Designing a nanobody against a ferredoxin family protein

How can a binder grip a surface that is both oily and charged? This site, on a ferredoxin family protein from the Terrabacteria group, mixes hydrophobic side chains with a glutamate and a lysine, and covering such charges costs them their surrounding water. The effects described here come from predicted structures and may differ from real binding.

Target: MSKEHGAEPKKRPDAVGEAAQADKAPPVSIKAEWCKACGICVEFCPLKVFDTDEESRPVIARPEACSLCRICEQLCPDFAIRVRRDKEREPDK

Starting nanobody: QVQLQESGGGLVQAGGSLRLSCAASGITSNDNYWAWYRQTPGKQRERIAIINDKGKTLYVDSVKGRFTISRDDAKNTMYLQMNSLIPEDTAVYYCNLDLIDGHKLYEFWGRGTQVTVSS

Numbering runs sequentially along each chain, not by an antibody scheme. The target offers I40, E43, F44, I71, Q74 and L75 in helices, and C38, P46, L47, K48, S67 and C69 in loops. The binder meets it with its three CDR loops and framework R47. Mutations always refer to the binder and are made on the running best, initially the starting nanobody.

Design 1. What does N52S/K56R/I100V do? Prediction: It is expected to hurt. Originally, binder N52 (CDR2) hydrogen-bonds to the target's E43 backbone, K56 (CDR2) forms a salt bridge with E43, and I100 (CDR3) rests against P46. Although the substitutions are conservative, the variant cannot be placed reliably.

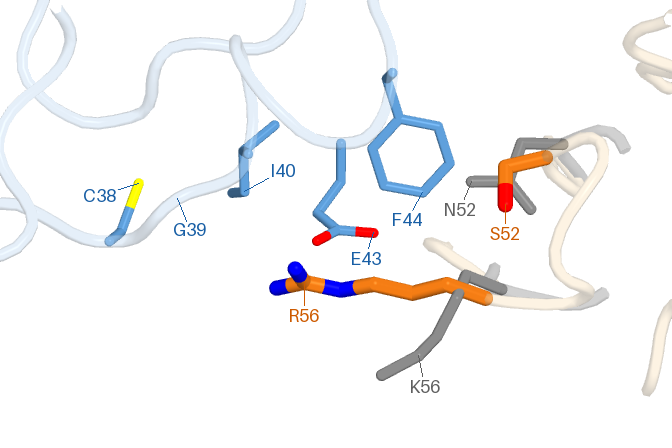
K56R and N52S near target E43 and F44, with old side chains gray, new ones orange and target residues blue. Dashes in these pictures mark polar contacts in a single prediction; the text goes by what most predictions agree on, which may be fewer bonds.

Design 2. How does N52I/L105Y fare? Prediction: Binding is predicted to weaken. Isoleucine lacks N52's hydrogen-bonding amide, and tyrosine adds bulk where CDR3's L105 meets target P46 and C69. Either could matter, but the binding mode is uncertain.

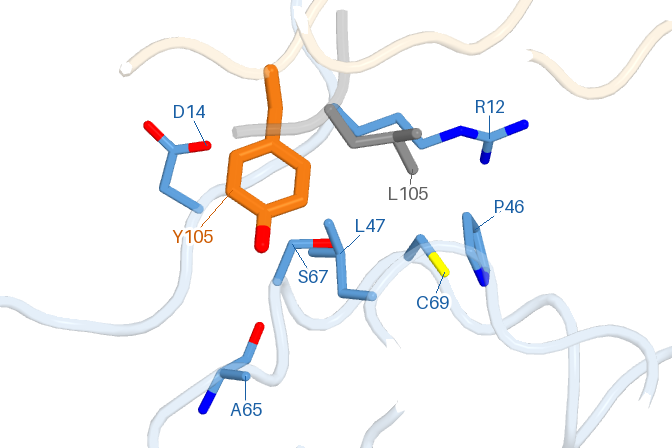
L105Y overlaid on the earlier pose, near target P46, L47 and C69.

Design 3. What about K56R/E107D? Prediction: The predicted effect is neutral. Binder R56 still lies against target E43 and F44, though without lysine's salt bridge. CDR3 position 107 makes no lasting contact with either acid.

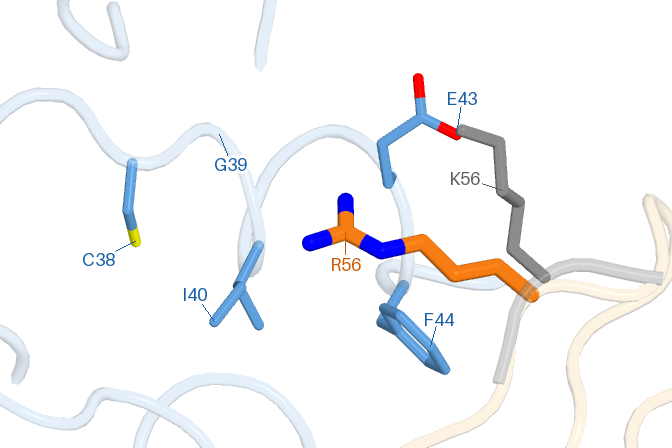
K56R beside target E43 and F44.

Design 4. What follows from K54R/D101E? Prediction: This design is predicted to bind more tightly and becomes the running best. In CDR2, K54 had no stable partner, whereas R54 forms a salt bridge with target E43, plausibly through arginine's longer reach. As the binder repositions, K56 loses its bridge and N52 gains another hydrogen bond to E43. CDR3 position 101 stays off the target, though its contribution cannot be excluded.

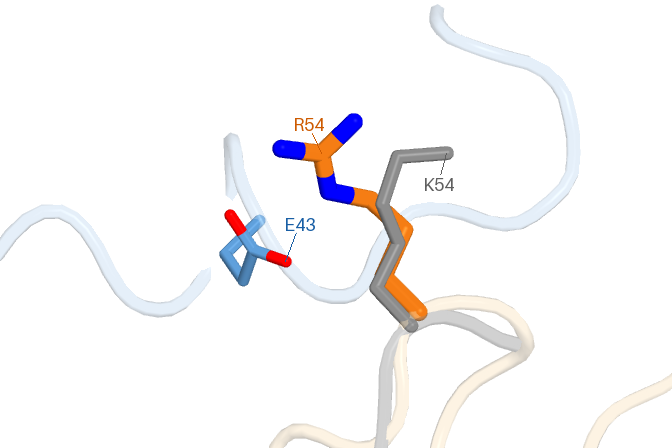
K54R with target E43.

Design 5. How does L58I/L105P compare? Prediction: The predicted effect is strongly negative, with no dependable placement. CDR2's L58 had covered target I40, F44 and L75, and L105 had met P46 and C69. Isoleucine branches nearer the backbone and proline constrains it, so either may spoil the fit.

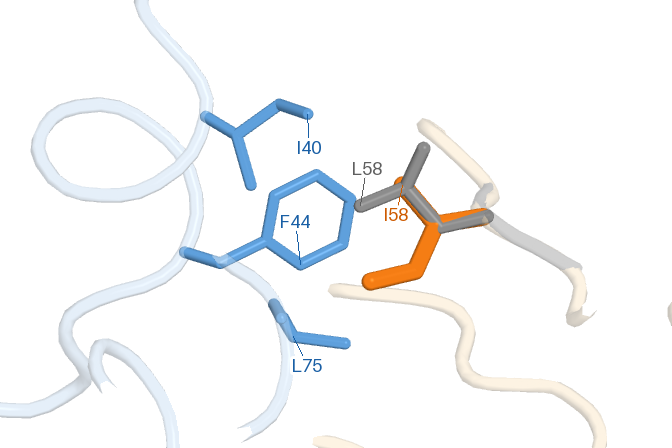
L58I overlaid on the earlier pose, near target I40, F44 and L75.

Design 6. What does N52S/K56R do? Prediction: It is expected to hurt badly. Binder N52 had hydrogen-bonded to target E43, and both original residues touched F44. Shorter serine and larger arginine may disturb that arrangement, but the model settles on no pose that would show how.

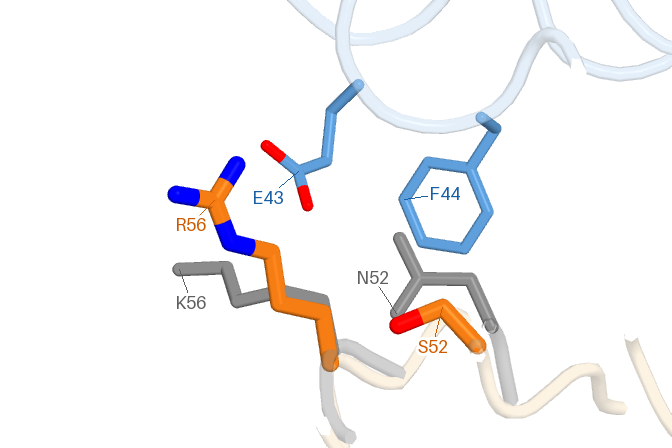
K56R and N52S overlaid on the earlier pose, beside target E43 and F44.

Design 7. And N52S/I100V? Prediction: Predicted binding is about unchanged. Binder S52 loses the backbone bond but still hydrogen-bonds to target E43, while V100 touches L47 as well as P46. In the adjusted pose, binder Y33 bonds to K48, but binder D53 approaches the similarly negative E43, perhaps offsetting the gains.

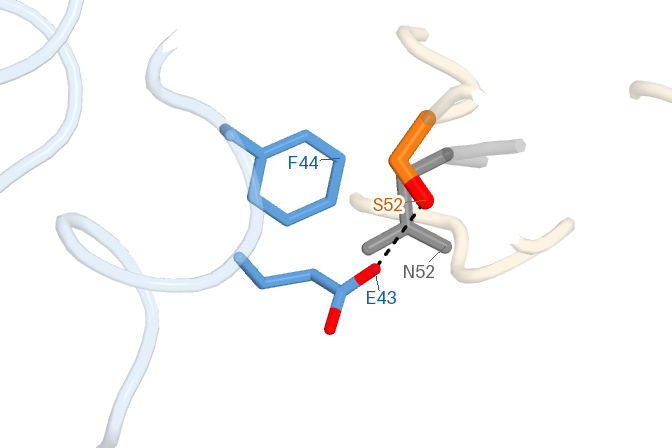
N52S beside target E43 and F44.

Design 8. What comes of Y33R/H103F? Prediction: Much weaker binding is expected, and the pose is unresolved. CDR1's Y33 had lain against target F44 and P46 and hydrogen-bonded to the F44 and C45 backbone, while CDR3's H103 only grazed L47. Replacing a ring with a charge on this hydrophobic patch is the likelier cause.

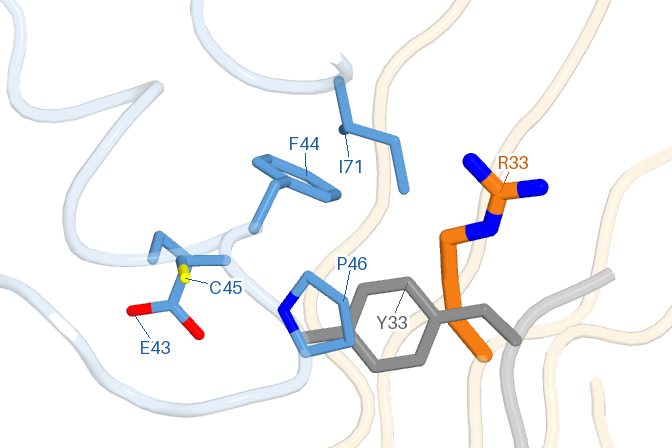
Y33R near target F44, C45 and P46.

Design 9. How does Y33K/K56R fare? Prediction: It is predicted to bind far more weakly, again without a trustworthy pose. Lysine offers no flat ring for target F44 and P46. K56R, beside E43, was tolerated in design 3, which casts more suspicion on Y33K.

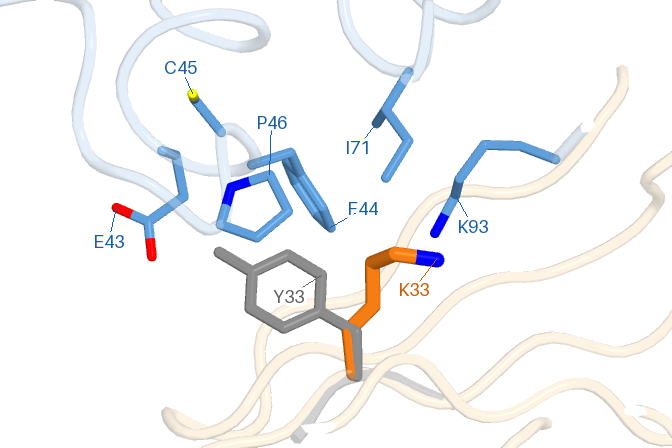
Y33K overlaid on the earlier pose, near target F44, C45 and P46.

Design 10. What does K56R/D98V do? Prediction: It is expected to help, and the running best now includes both. With the binder resettled, R56 adds a salt bridge to target E43, while N52 keeps only its bond to that residue's backbone. CDR3's D98 had brushed I71, and V98 has no regular contact. The new bridge or the removal of an acid near hydrophobic surface could be responsible.

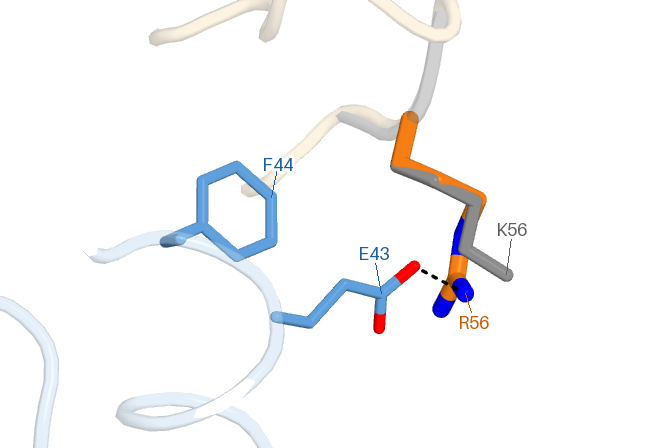
K56R beside target E43 and F44, with the old binder overlaid on the new pose.

Design 11. What about Y33N/N52G/R56L? Prediction: The predicted effect is severely negative. The mutations remove Y33's ring from target F44 and P46, N52's bond to the E43 backbone and R56's salt bridge. No reliable pose emerges, and blame cannot be divided.

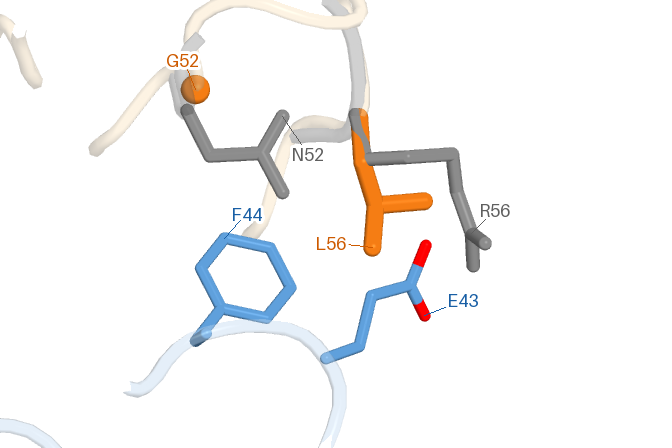
R56L and N52G overlaid on the earlier pose, beside target E43 and F44.

Design 12. How does Y33R/I100T compare? Prediction: Binding is predicted to be much weaker. Binder R33 only skims target F44 and I71, losing tyrosine's backbone bond and P46 contact. In the altered pose T100 reaches P46 and L47 and V98 meets P46, apparently without compensating.

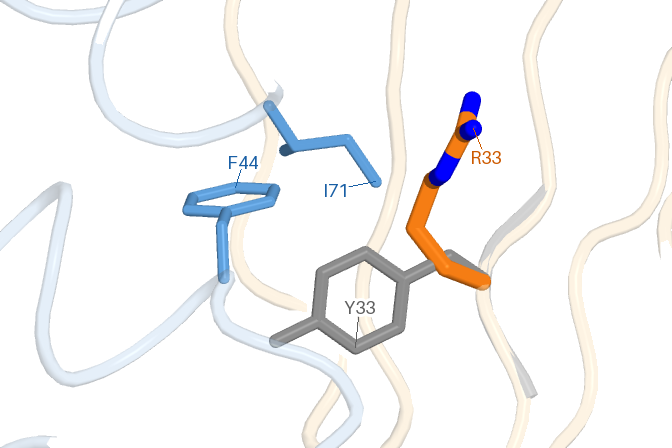
Y33R near target F44 and I71, with the old binder overlaid on the new pose.

Design 13. What follows from Y33V/N52F? Prediction: It is expected to hurt greatly, and placement is doubtful. Valine may be too short to span target F44 and P46, and neither new side chain can hydrogen-bond to the target backbone as the old ones did.

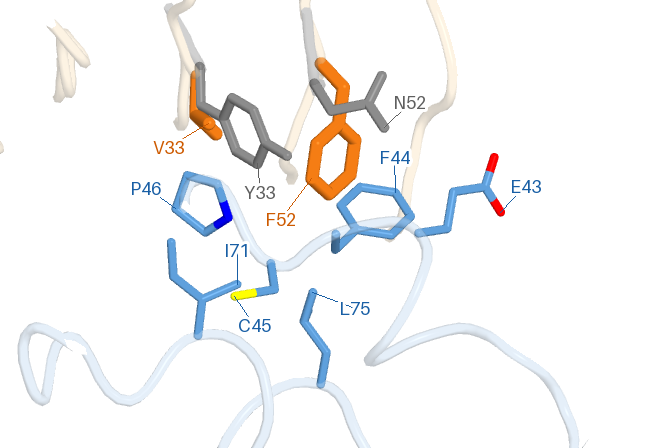
Y33V and N52F overlaid on the earlier pose, near target E43, F44 and P46.

Design 14. What does R56F/K104N do? Prediction: The predicted effect is negative. Binder F56 still contacts target E43 and F44 but cannot form a salt bridge, a likely cost even though N52 regains a hydrogen bond to E43 as the binder moves. CDR3 position 104 merely trades a glancing contact with target L47 for one with K11.

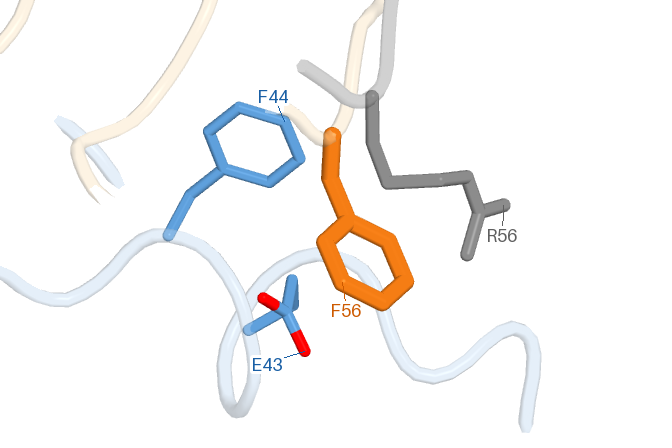
R56F beside target E43 and F44.

Design 15. How does N52S/I100V/H103G fare? Prediction: It is predicted to bind much more tightly and becomes the running best. Binder S52 touches target F44 without the backbone bond, V100 meets P46 and L47, and position 103 still grazes L47. The binder reseats: Y33 leaves F44, Y33 and I50 reach I71, R54 loses a bond to the E43 backbone, and D53 forms a salt bridge with K48. Smaller side chains may permit this fit. N52S/I100V was neutral in design 7, so H103G, the intervening K56R/D98V or both probably matter.

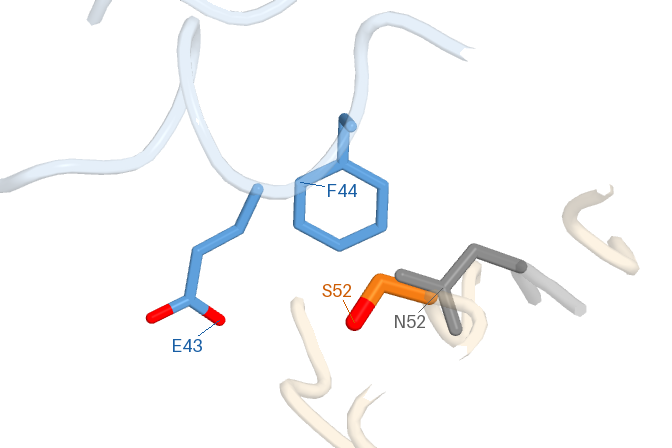
N52S next to target E43 and F44.

Design 16. What about S52D/D53E? Prediction: A large loss of binding is expected, with no convincing pose. D52 would put an acid beside target F44 and the negative E43, while lengthening CDR2's D53 could misalign its bridge to K48.

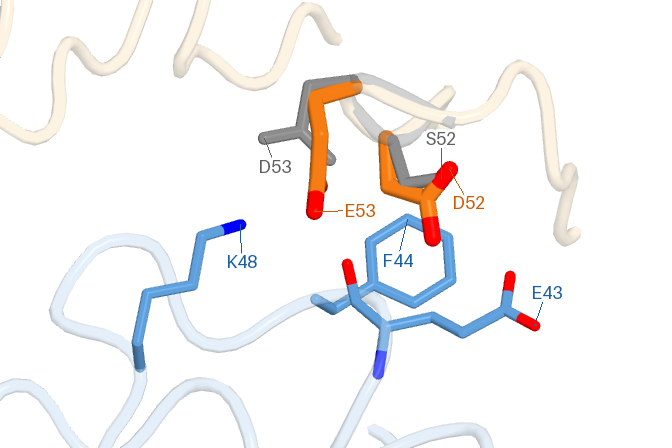
D53E and S52D overlaid on the earlier pose, near target E43, F44 and K48.

Design 17. What comes of I51G/S52A/R56H? Prediction: The predicted effect is strongly negative, and the binding mode is unclear. Binder I51 only brushed target F44, but glycine may loosen CDR2, and alanine removes S52's hydroxyl. Shorter, mostly neutral histidine is unlikely to reproduce R56's bridge to E43 and hydrogen bond to the C38 backbone.

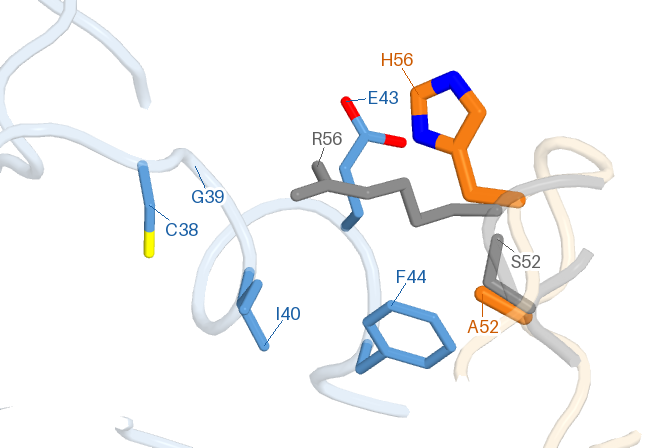
R56H and S52A near target C38, E43 and F44.

Design 18. How does Y33F/L58M compare? Prediction: It is predicted to bind far more weakly. Binder F33 keeps target P46 but swaps I71 for F44, while M58 retains leucine's partners. Binder I50 also loses I71, and D53 nears the like-charged E43, although S52 gains a bond there. These modest changes do not fully explain so large a drop.

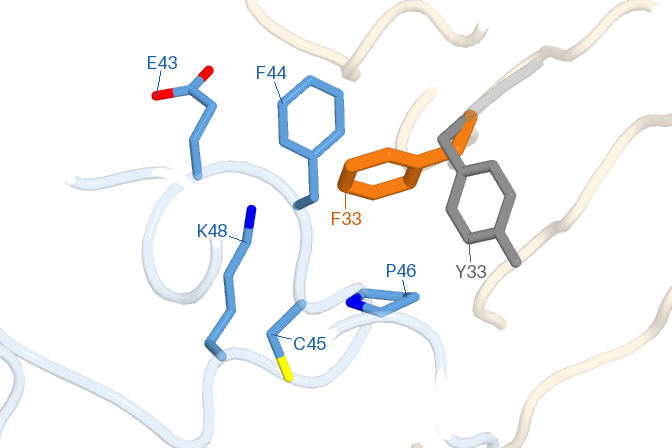
Y33F near target F44 and P46, with the old binder overlaid on the new pose.

Design 19. What does R56H/V100I do? Prediction: It is expected to hurt considerably. Binder H56 hydrogen-bonds to target E43 but loses the salt bridge, the C38 bond and the F44 contact, while I100 keeps valine's partners. Binder Y33 and I50 leave I71, and L105 leaves S67. New hydrogen bonds from Y33 to K48 and S52 to E43 seem insufficient.

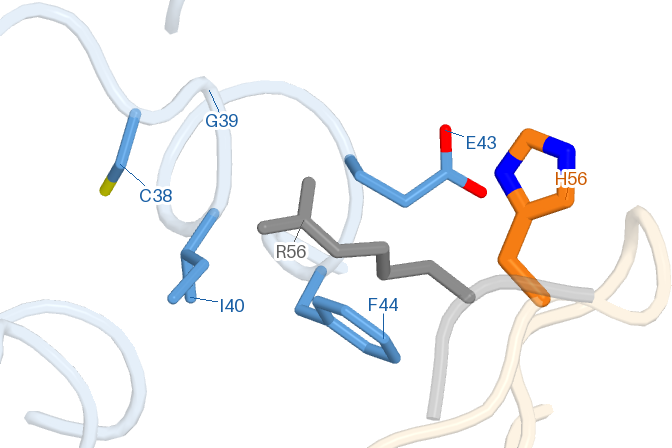
R56H near target C38, E43 and F44.

The best overall is design 15, carrying N52S/K54R/K56R/D98V/I100V/D101E/H103G. It has a confidently modelled interface and is predicted to bind far more tightly than the start.

Final nanobody: QVQLQESGGGLVQAGGSLRLSCAASGITSNDNYWAWYRQTPGKQRERIAIISDRGRTLYVDSVKGRFTISRDDAKNTMYLQMNSLIPEDTAVYYCNLVLVEGGKLYEFWGRGTQVTVSS

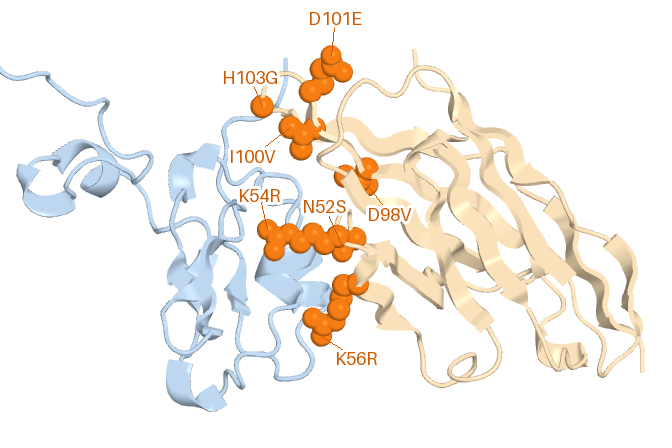
The final complex, with the target pale blue, the binder pale orange and side chains that differ from the start as orange spheres.

What does this target want? The predictions favor hydrophobic cover in two areas: binder I50 and L58 over the helical patch of I40, F44, I71 and L75, and V100 and L105 against loop residues P46 and L47. Binder Y33 spans P46 and I71, and every design replacing it fares much worse, though always alongside other mutations.

Around this core, the predictions favor matched polar partners: binder R56 for target E43 and the C38 backbone, D53 for K48, and R47 for Q74. Small residues at binder 52 and 103 suit the final pose, although serine at 52 depends on context. Binder R54 ends up near the like-charged K48, so its earlier role may not persist. The predictions argue against charged or small residues at 33, bulk or an acid at 52, loss of the positive charge at 56, and reshaping the leucines at 58 and 105, with the caution that none of these changes is tested alone.